Nanobody designs against a PepSY domain-containing protein

The target, a PepSY domain-containing protein from Thermaceae: MGLEQALEVAQRYLEQRPEPYKAELKYKRREGWLVWEFRLGGFEVWVDAQNGRVNYLRPRPIPPHARRPHLPFQQALSLARTLVPQVEKLELKPKEGLLIWEVRGGPQEIWLDAQSGRVLRRNP

The starting nanobody, numbered sequentially along the chain: QVQLQESGGGLVQAGSSLRLACAATGSIDIILRNGWYRQAPGKQRGMVAIIYIIGSTDYADSVKGRFTISRDNAKNTVYLQMNSLKPEDTATYYCHARIQERGRGYVELTDYWGQGTQVTVSS

A model of the two together, with the target as the first chain:
Amino acid sequence: MGLEQALEVAQRYLEQRPEPYKAELKYKRREGWLVWEFRLGGFEVWVDAQNGRVNYLRPRPIPPHARRPHLPFQQALSLARTLVPQVEKLELKPKEGLLIWEVRGGPQEIWLDAQSGRVLRRNP
Amino acid sequence: QVQLQESGGGLVQAGSSLRLACAATGSIDIILRNGWYRQAPGKQRGMVAIIYIIGSTDYADSVKGRFTISRDNAKNTVYLQMNSLKPEDTATYYCHARIQERGRGYVELTDYWGQGTQVTVSS
Repeated sequence: MGLEQALEVAQRYLEQRPEPYKAELKYKRREGWLVWEFRLGGFEVWVDAQNGRVNYLRPRPIPPHARRPHLPFQQALSLARTLVPQVEKLELKPKEGLLIWEVRGGPQEIWLDAQSGRVLRRNP
Repeated sequence: QVQLQESGGGLVQAGSSLRLACAATGSIDIILRNGWYRQAPGKQRGMVAIIYIIGSTDYADSVKGRFTISRDNAKNTVYLQMNSLKPEDTATYYCHARIQERGRGYVELTDYWGQGTQVTVSS
């Protein structure tokens, strides 16, 4: 199940469409689940990446950095897709005095400036 | 099991206020939304007010500005403050909750309803 399909599941479960500030494909070792982990609307939601059901929802306060001006999640995702073949992580983070969208896809990690969308770093 | 218990209904004159309460008891995980619905004789049950887990609210047009839904998360109780009551507000008022319940490896949503409380507004 892809990121956008899983995000739709999370938003339908909440019956609201808050924008996420984190989406990450994760393996939950204790549970044996491959999930899309979202942080949105003051909650953390896990959508099972294999069957599309919601495994978990809990409160997660929105951090102060997510309240600062930034490119919307969908714009950041569009930019990330020009840079990696499959986006496995897109997270709004404070890094080295900047606000970034951190992108991971396969072995690549990329920092996008959260306001301009400019590539600040690429590893490797 | 979850039970919803309404309180606060009664007979009042037009222009009066009432406050309905709905307490949820039992094995409660997370309440995704609460609502108040009403049904007058000969009519279908209609939405009055909804409060969602993220804090947003919806109201029927006929009650906007007069009714306020609120929630006390610590008590698992939802309230409906009804001001400037009119005879047209006469109905049985039902509490609703959509609640997350844990299954095996998943969470699911179940709807619960109260038994209803009568509100009668005389002119």

All structures and outcomes here are computed predictions, and none has been tested by experiment.

Design 1. R98A and G105N, both in CDR3, gave what was likely a much poorer binder than the starting incumbent. Binder R98 had formed a salt bridge with target E15, and the backbone of G105 had hydrogen bonded to target N55. The variant could not be placed reliably on the target. Alanine cannot pair with a carboxylate, and asparagine restricts a loop more than glycine does, so either edit could have been responsible.

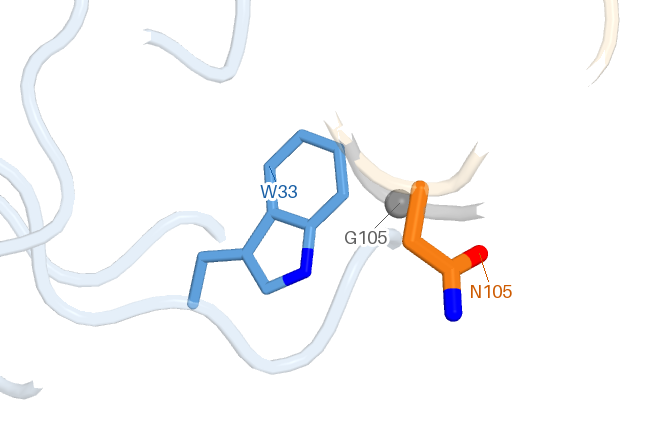
G105N near target W33, with the old side chain in gray, the new one in orange and the target's residues in blue. These views use one predicted model apiece and draw its polar contacts as dashes; the description keeps to bonds found in a majority of the models.

Design 2. Y52D and I53L in CDR2, with E108S in CDR3, probably left the nanobody binding far less tightly. Binder Y52 had rested against target E15 and Q16, I53 had contacted target F43, and E108 had only grazed the target. Again, no dependable binding mode emerged. Putting an aspartate beside E15 invites charge repulsion, which made Y52D a plausible but unproven culprit.

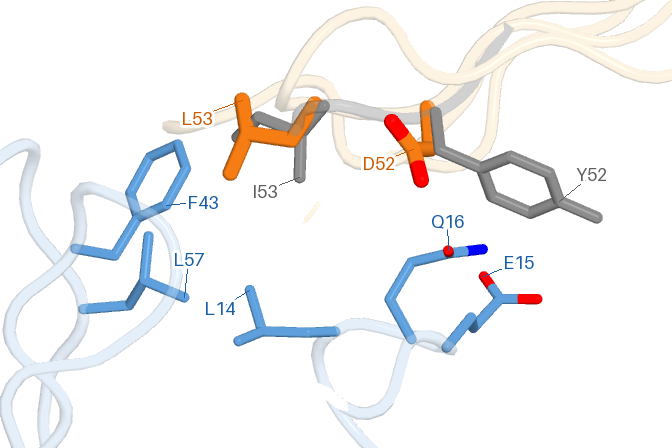
I53L and Y52D laid onto the earlier design's pose, with target L14, E15, Q16, F43 and L57.

Design 3. The R102I and G105Q variant, set against the incumbent, was predicted to be a much weaker binder. In CDR3, R102 had just brushed target Y56, and G105 had made its backbone hydrogen bond to target N55. Neither replacement kept a consistent contact, and new packing by binder L32 and I54 evidently did not compensate. Both designs that replaced G105 had fared badly, hinting that the loop needed glycine there, although neither changed it alone.

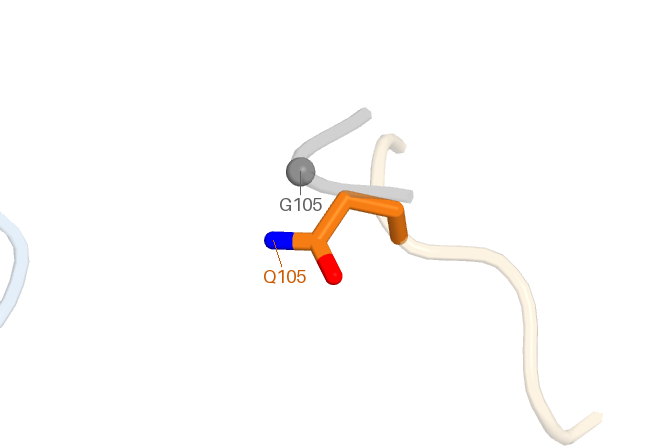
G105Q, with the old binder laid onto the new pose and no target residue close enough to be drawn.

Design 4. Honestly, the Y52R and Y106L mutant looked like a step backward in the prediction. Locally the chemistry seemed suitable: R52 added a salt bridge to target E15 and a hydrogen bond to its backbone, and L106, in CDR3, lay against target R53 as the tyrosine had. However, binder I54 traded target F43 for P18, G105 lost its bond to target N55, and V107 came off target Y13. Those losses may have outweighed the new charge pair.

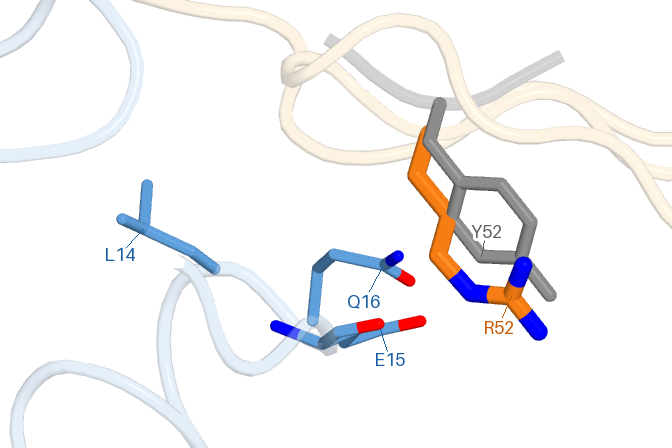
Y52R with target L14, E15 and Q16.

Design 5. Next came Y106K with V107S, and the result was modelled as a far looser binder than the incumbent. Binder V107 had nestled against target Y13, V54 and N55, with a backbone-to-backbone hydrogen bond to V54. Serine hardly reached this patch, K106 made no lasting contact, and the G105 hydrogen bond disappeared. A small polar residue probably covered the patch poorly, and lysine would have been an unwelcome neighbor for target R53.

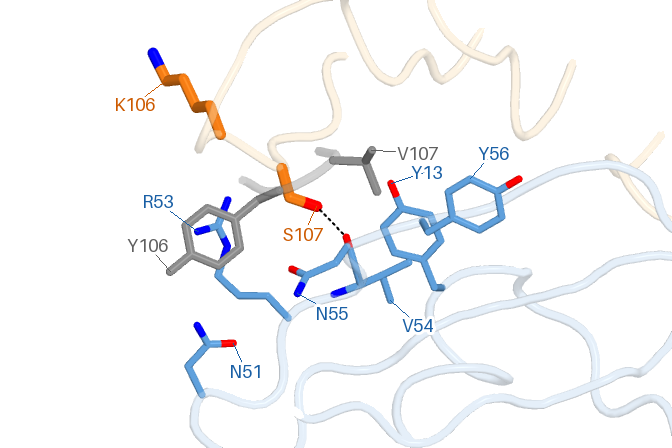
V107S and Y106K with target Y13, N51, R53, V54, N55 and Y56.

Design 6. I30L, Y52I and V107T, one in each CDR, likely made a much poorer binder than the incumbent. The original side chains had packed against target L57, against E15 and Q16, and against the patch around V54, respectively. The variant had no trustworthy placement, so its contacts could not settle the cause. Threonine did resemble the earlier serine in putting a hydroxyl where binder V107 had offered only hydrocarbon.

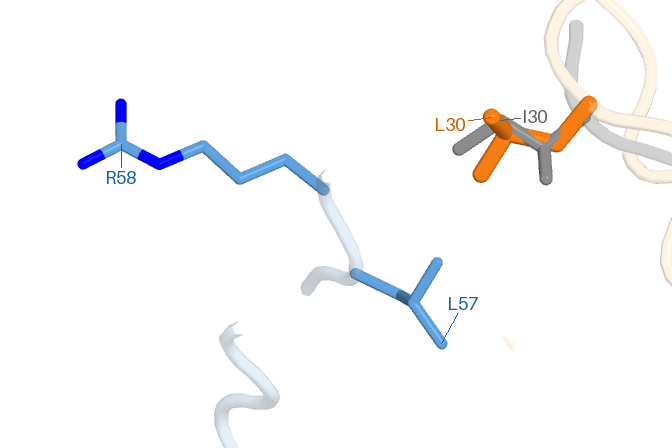
I30L laid onto the earlier design's pose, with target L57 and R58.

Design 7. Y52F and I54L in CDR2 probably left the nanobody binding more tightly. F52 kept the packing on target E15 and Q16, suggesting that the tyrosine hydroxyl was dispensable. L54 still touched target Q16 and F43, but also reached P18 and G41 and made a backbone hydrogen bond to Q16. Binder Y106 gained contact with target N55 too. Leucine branches farther from the backbone than isoleucine and may have fitted this site better, though it was not tried alone. This became the incumbent.

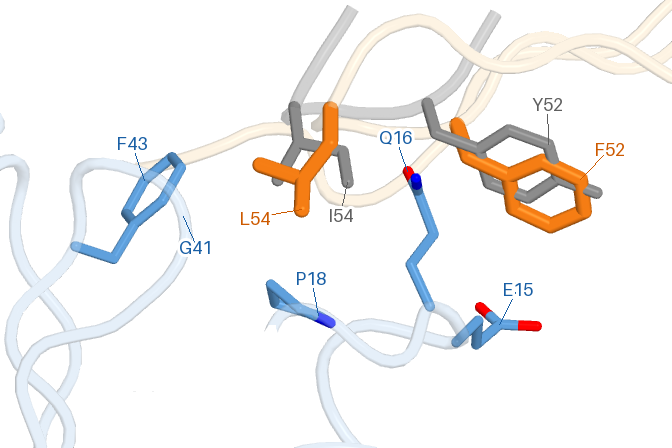
I54L and Y52F with target E15, Q16, P18, G41 and F43.

Design 8. The Y106W and V107I variant was computed to be a weaker binder than the new incumbent. Binder Y106 had been lying against target W33, R53 and N55, whereas tryptophan found no stable contact. I107 kept target V54 and added N55, but binder L32 slipped off target L14. The larger ring may have been hard to accommodate, and the isoleucine's own effect could not be separated out.

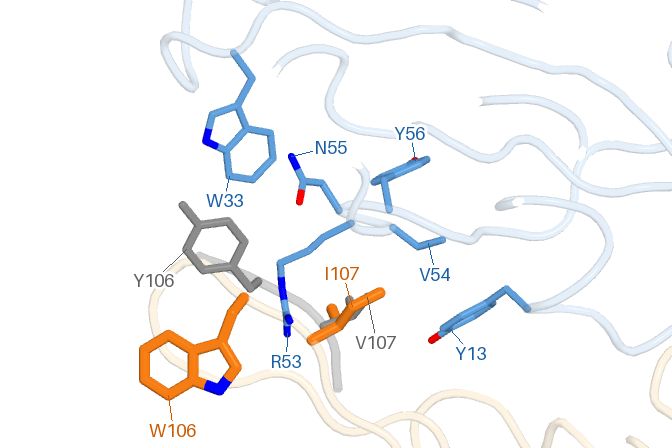
V107I and Y106W with target Y13, W33, R53, V54, N55 and Y56.

Design 9. The Q100V and Y106H mutant looked like a large predicted step backward. In CDR3, Q100 had hydrogen bonded to target Y13 and to the backbone of target L57. Valine, with no polar side-chain atoms, only packed against L57. H106 contacted and hydrogen bonded to target R53 but gave up W33 and N55, and binder L32 again lost target L14. Removing the glutamine's hydrogen bonds was a reasonable explanation for at least part of the drop.

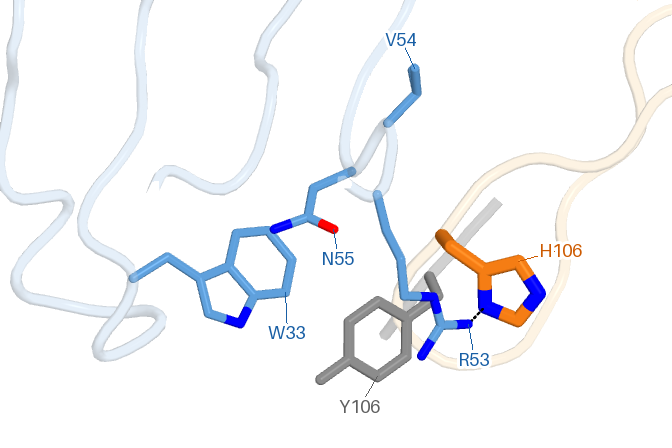
Y106H with target W33, R53, V54 and N55.

Design 10. With I53L, Y106L and V107L, the result was expected to be a tighter binder than the incumbent. Binder L53 stayed on target F43 and added a backbone hydrogen bond to Q16. L107 extended the valine's packing from target V54 to N55 and Y56, and its backbone bonded to target R53. The longer hydrophobic side chain may have made up for L106, which scarcely touched R53. Binder Q100 swapped its bond to the target L57 backbone for packing, and L32 lost target L14, so that loss alone probably did not explain the previous two results. All three edits were carried forward.

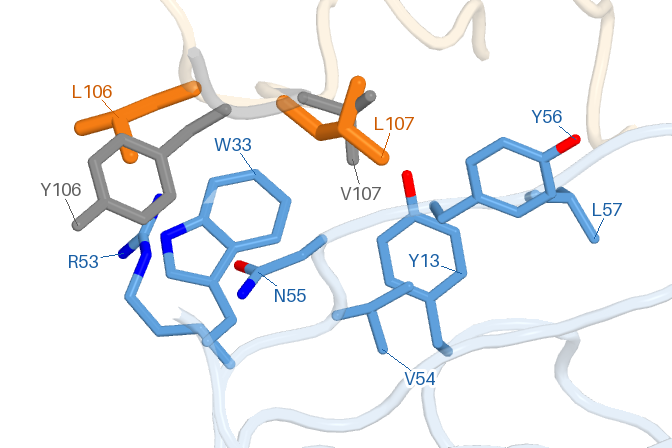
V107L and Y106L with target Y13, W33, R53, V54, N55, Y56 and L57.

Design 11. F52L and L106V gave a binder likely on par with the incumbent. L52 packed against target E15 and Q16 as phenylalanine had, and V106 remained at the fringe of target R53. Binder R33 lost its packing on E15, and L107 its backbone bond to R53, at no apparent net cost. Neither edited position seemed to require its exact side chain, and the incumbent stayed.

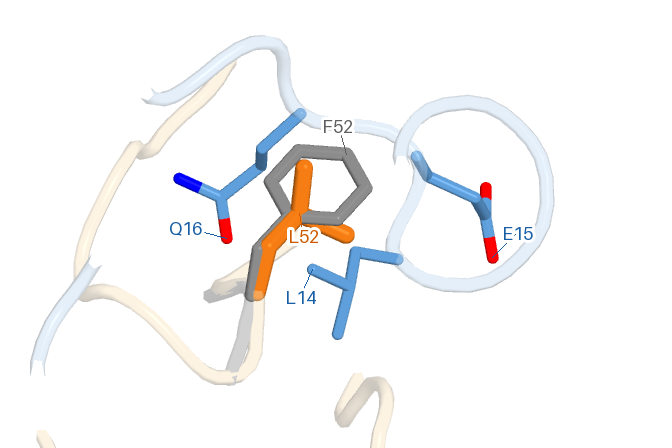
F52L with target L14, E15 and Q16.

Design 12. R98D and R102T probably left the nanobody binding far less tightly, and no credible complex was found. Binder R102 had sat near the like charge of target R58, so removing it might have offered some relief. But R98D turned a salt bridge with target E15 into a potential repulsion. Together with design 1, this pointed to R98 as an anchor, although both designs carried a second edit.

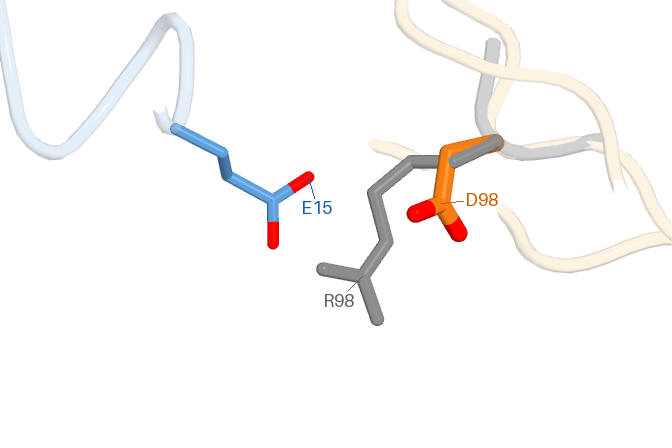
R98D laid onto the earlier design's pose, with target E15.

Design 13. The L32W and L109I variant was predicted to be a much weaker binder than the incumbent. Binder L32 in CDR1 and L109 in CDR3 had both leaned on target Y13, and the variant had no well-defined position on the target. Tryptophan was by far the bigger change and may have crowded the tyrosine, but this remained a guess.

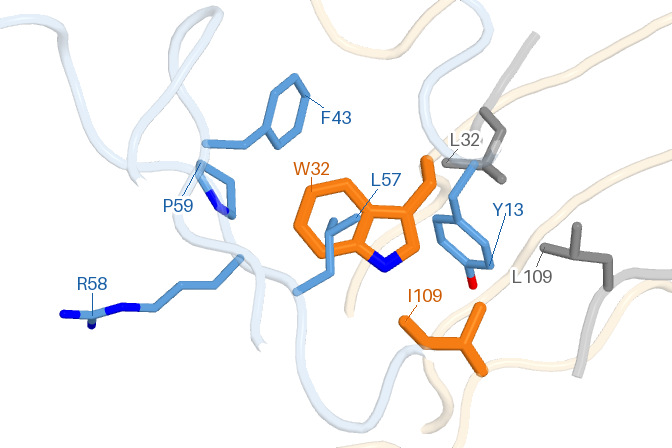
L32W and L109I with target Y13, F43, L57, R58 and P59.

Design 14. Honestly, the F52R and L109V mutant looked like an improvement in the prediction. R52 kept the packing on target E15 and Q16 while adding a salt bridge to E15 and a hydrogen bond to its backbone. V109 still contacted target Y13. Binder L53 lost its backbone bond to Q16, but G55 and S56 gained their own, and S56 also packed against it. Arginine had made the same E15 bonds in design 4, so any benefit seemed to depend on its surroundings, perhaps the leucines now at binder positions 53, 54 and 107. This became the incumbent.

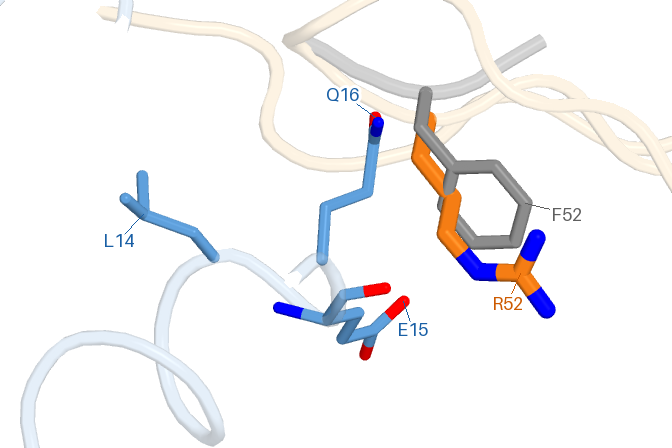
F52R with target L14, E15 and Q16.

Design 15. With D29Y and R52K, the result was modelled as a far looser binder than the incumbent. In CDR1, D29 had formed a salt bridge with target R58, whereas tyrosine only skimmed L57, R58 and P59. K52 kept the positive charge but merely packed against target E15, perhaps because lysine lacks arginine's broad hydrogen-bonding head. Binder R98 also lost its salt bridge to E15, and R33 its packing there. Charge pairing thus suffered at both sites, and neither edit could be blamed alone.

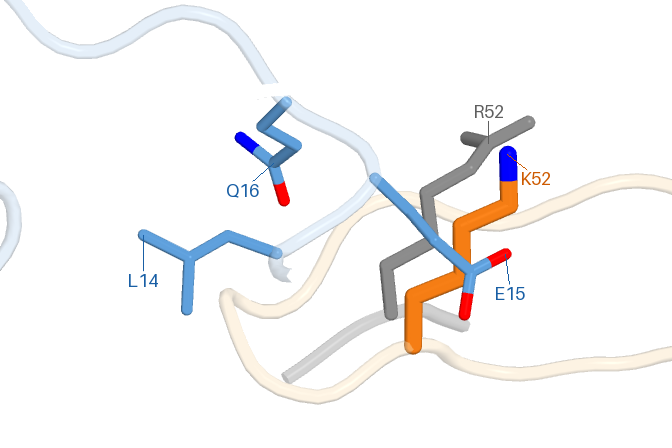
R52K with target L14, E15 and Q16.

The best overall was design 14, which carried Y52R, I53L, I54L, Y106L, V107L and L109V. It had a confidently modelled interface and was predicted to bind far better than the starting nanobody.

Its sequence: QVQLQESGGGLVQAGSSLRLACAATGSIDIILRNGWYRQAPGKQRGMVAIIRLLGSTDYADSVKGRFTISRDNAKNTVYLQMNSLKPEDTATYYCHARIQERGRGLLEVTDYWGQGTQVTVSS

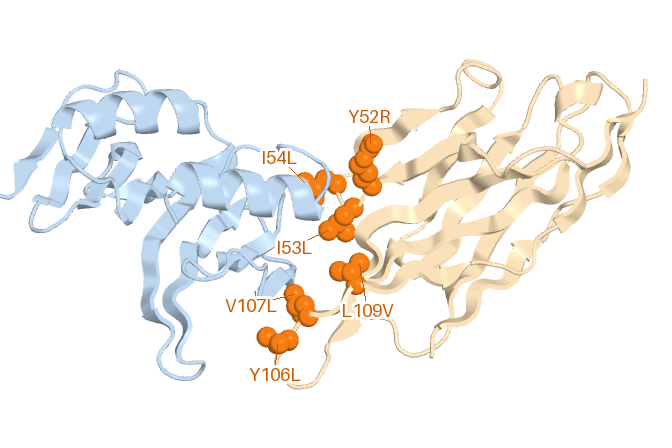
The whole final complex, with the target in pale blue, the binder in pale orange and the side chains that differ from the start as orange spheres.

For this target, the predictions favored arginines at binder positions 33, 52 and 98 around target E15, and an aspartate at 29 facing target R58. Position 52 also accepted phenylalanine or leucine. They favored leucines at binder 53 and 54 over target F43, with L54 reaching P18 and G41 and the CDR2 backbone hydrogen bonding to Q16. Leucine at binder 107 suited target V54, N55 and Y56. Target Y13 was best served by modest aliphatic side chains at binder 32 and 109 and a hydrogen bond from Q100, while binder I30 covered target L57. Binder 106 needed little contact in the later designs.

The predictions argued against acidic residues near target E15, removing binder R98, D29 or Q100, and replacing G105. They also disfavored lysine at binder 52 or 106, small polar residues at 107, and tryptophan at 32 or 106. Every design combined edits, so these preferences are inferences about positions that were never tested singly.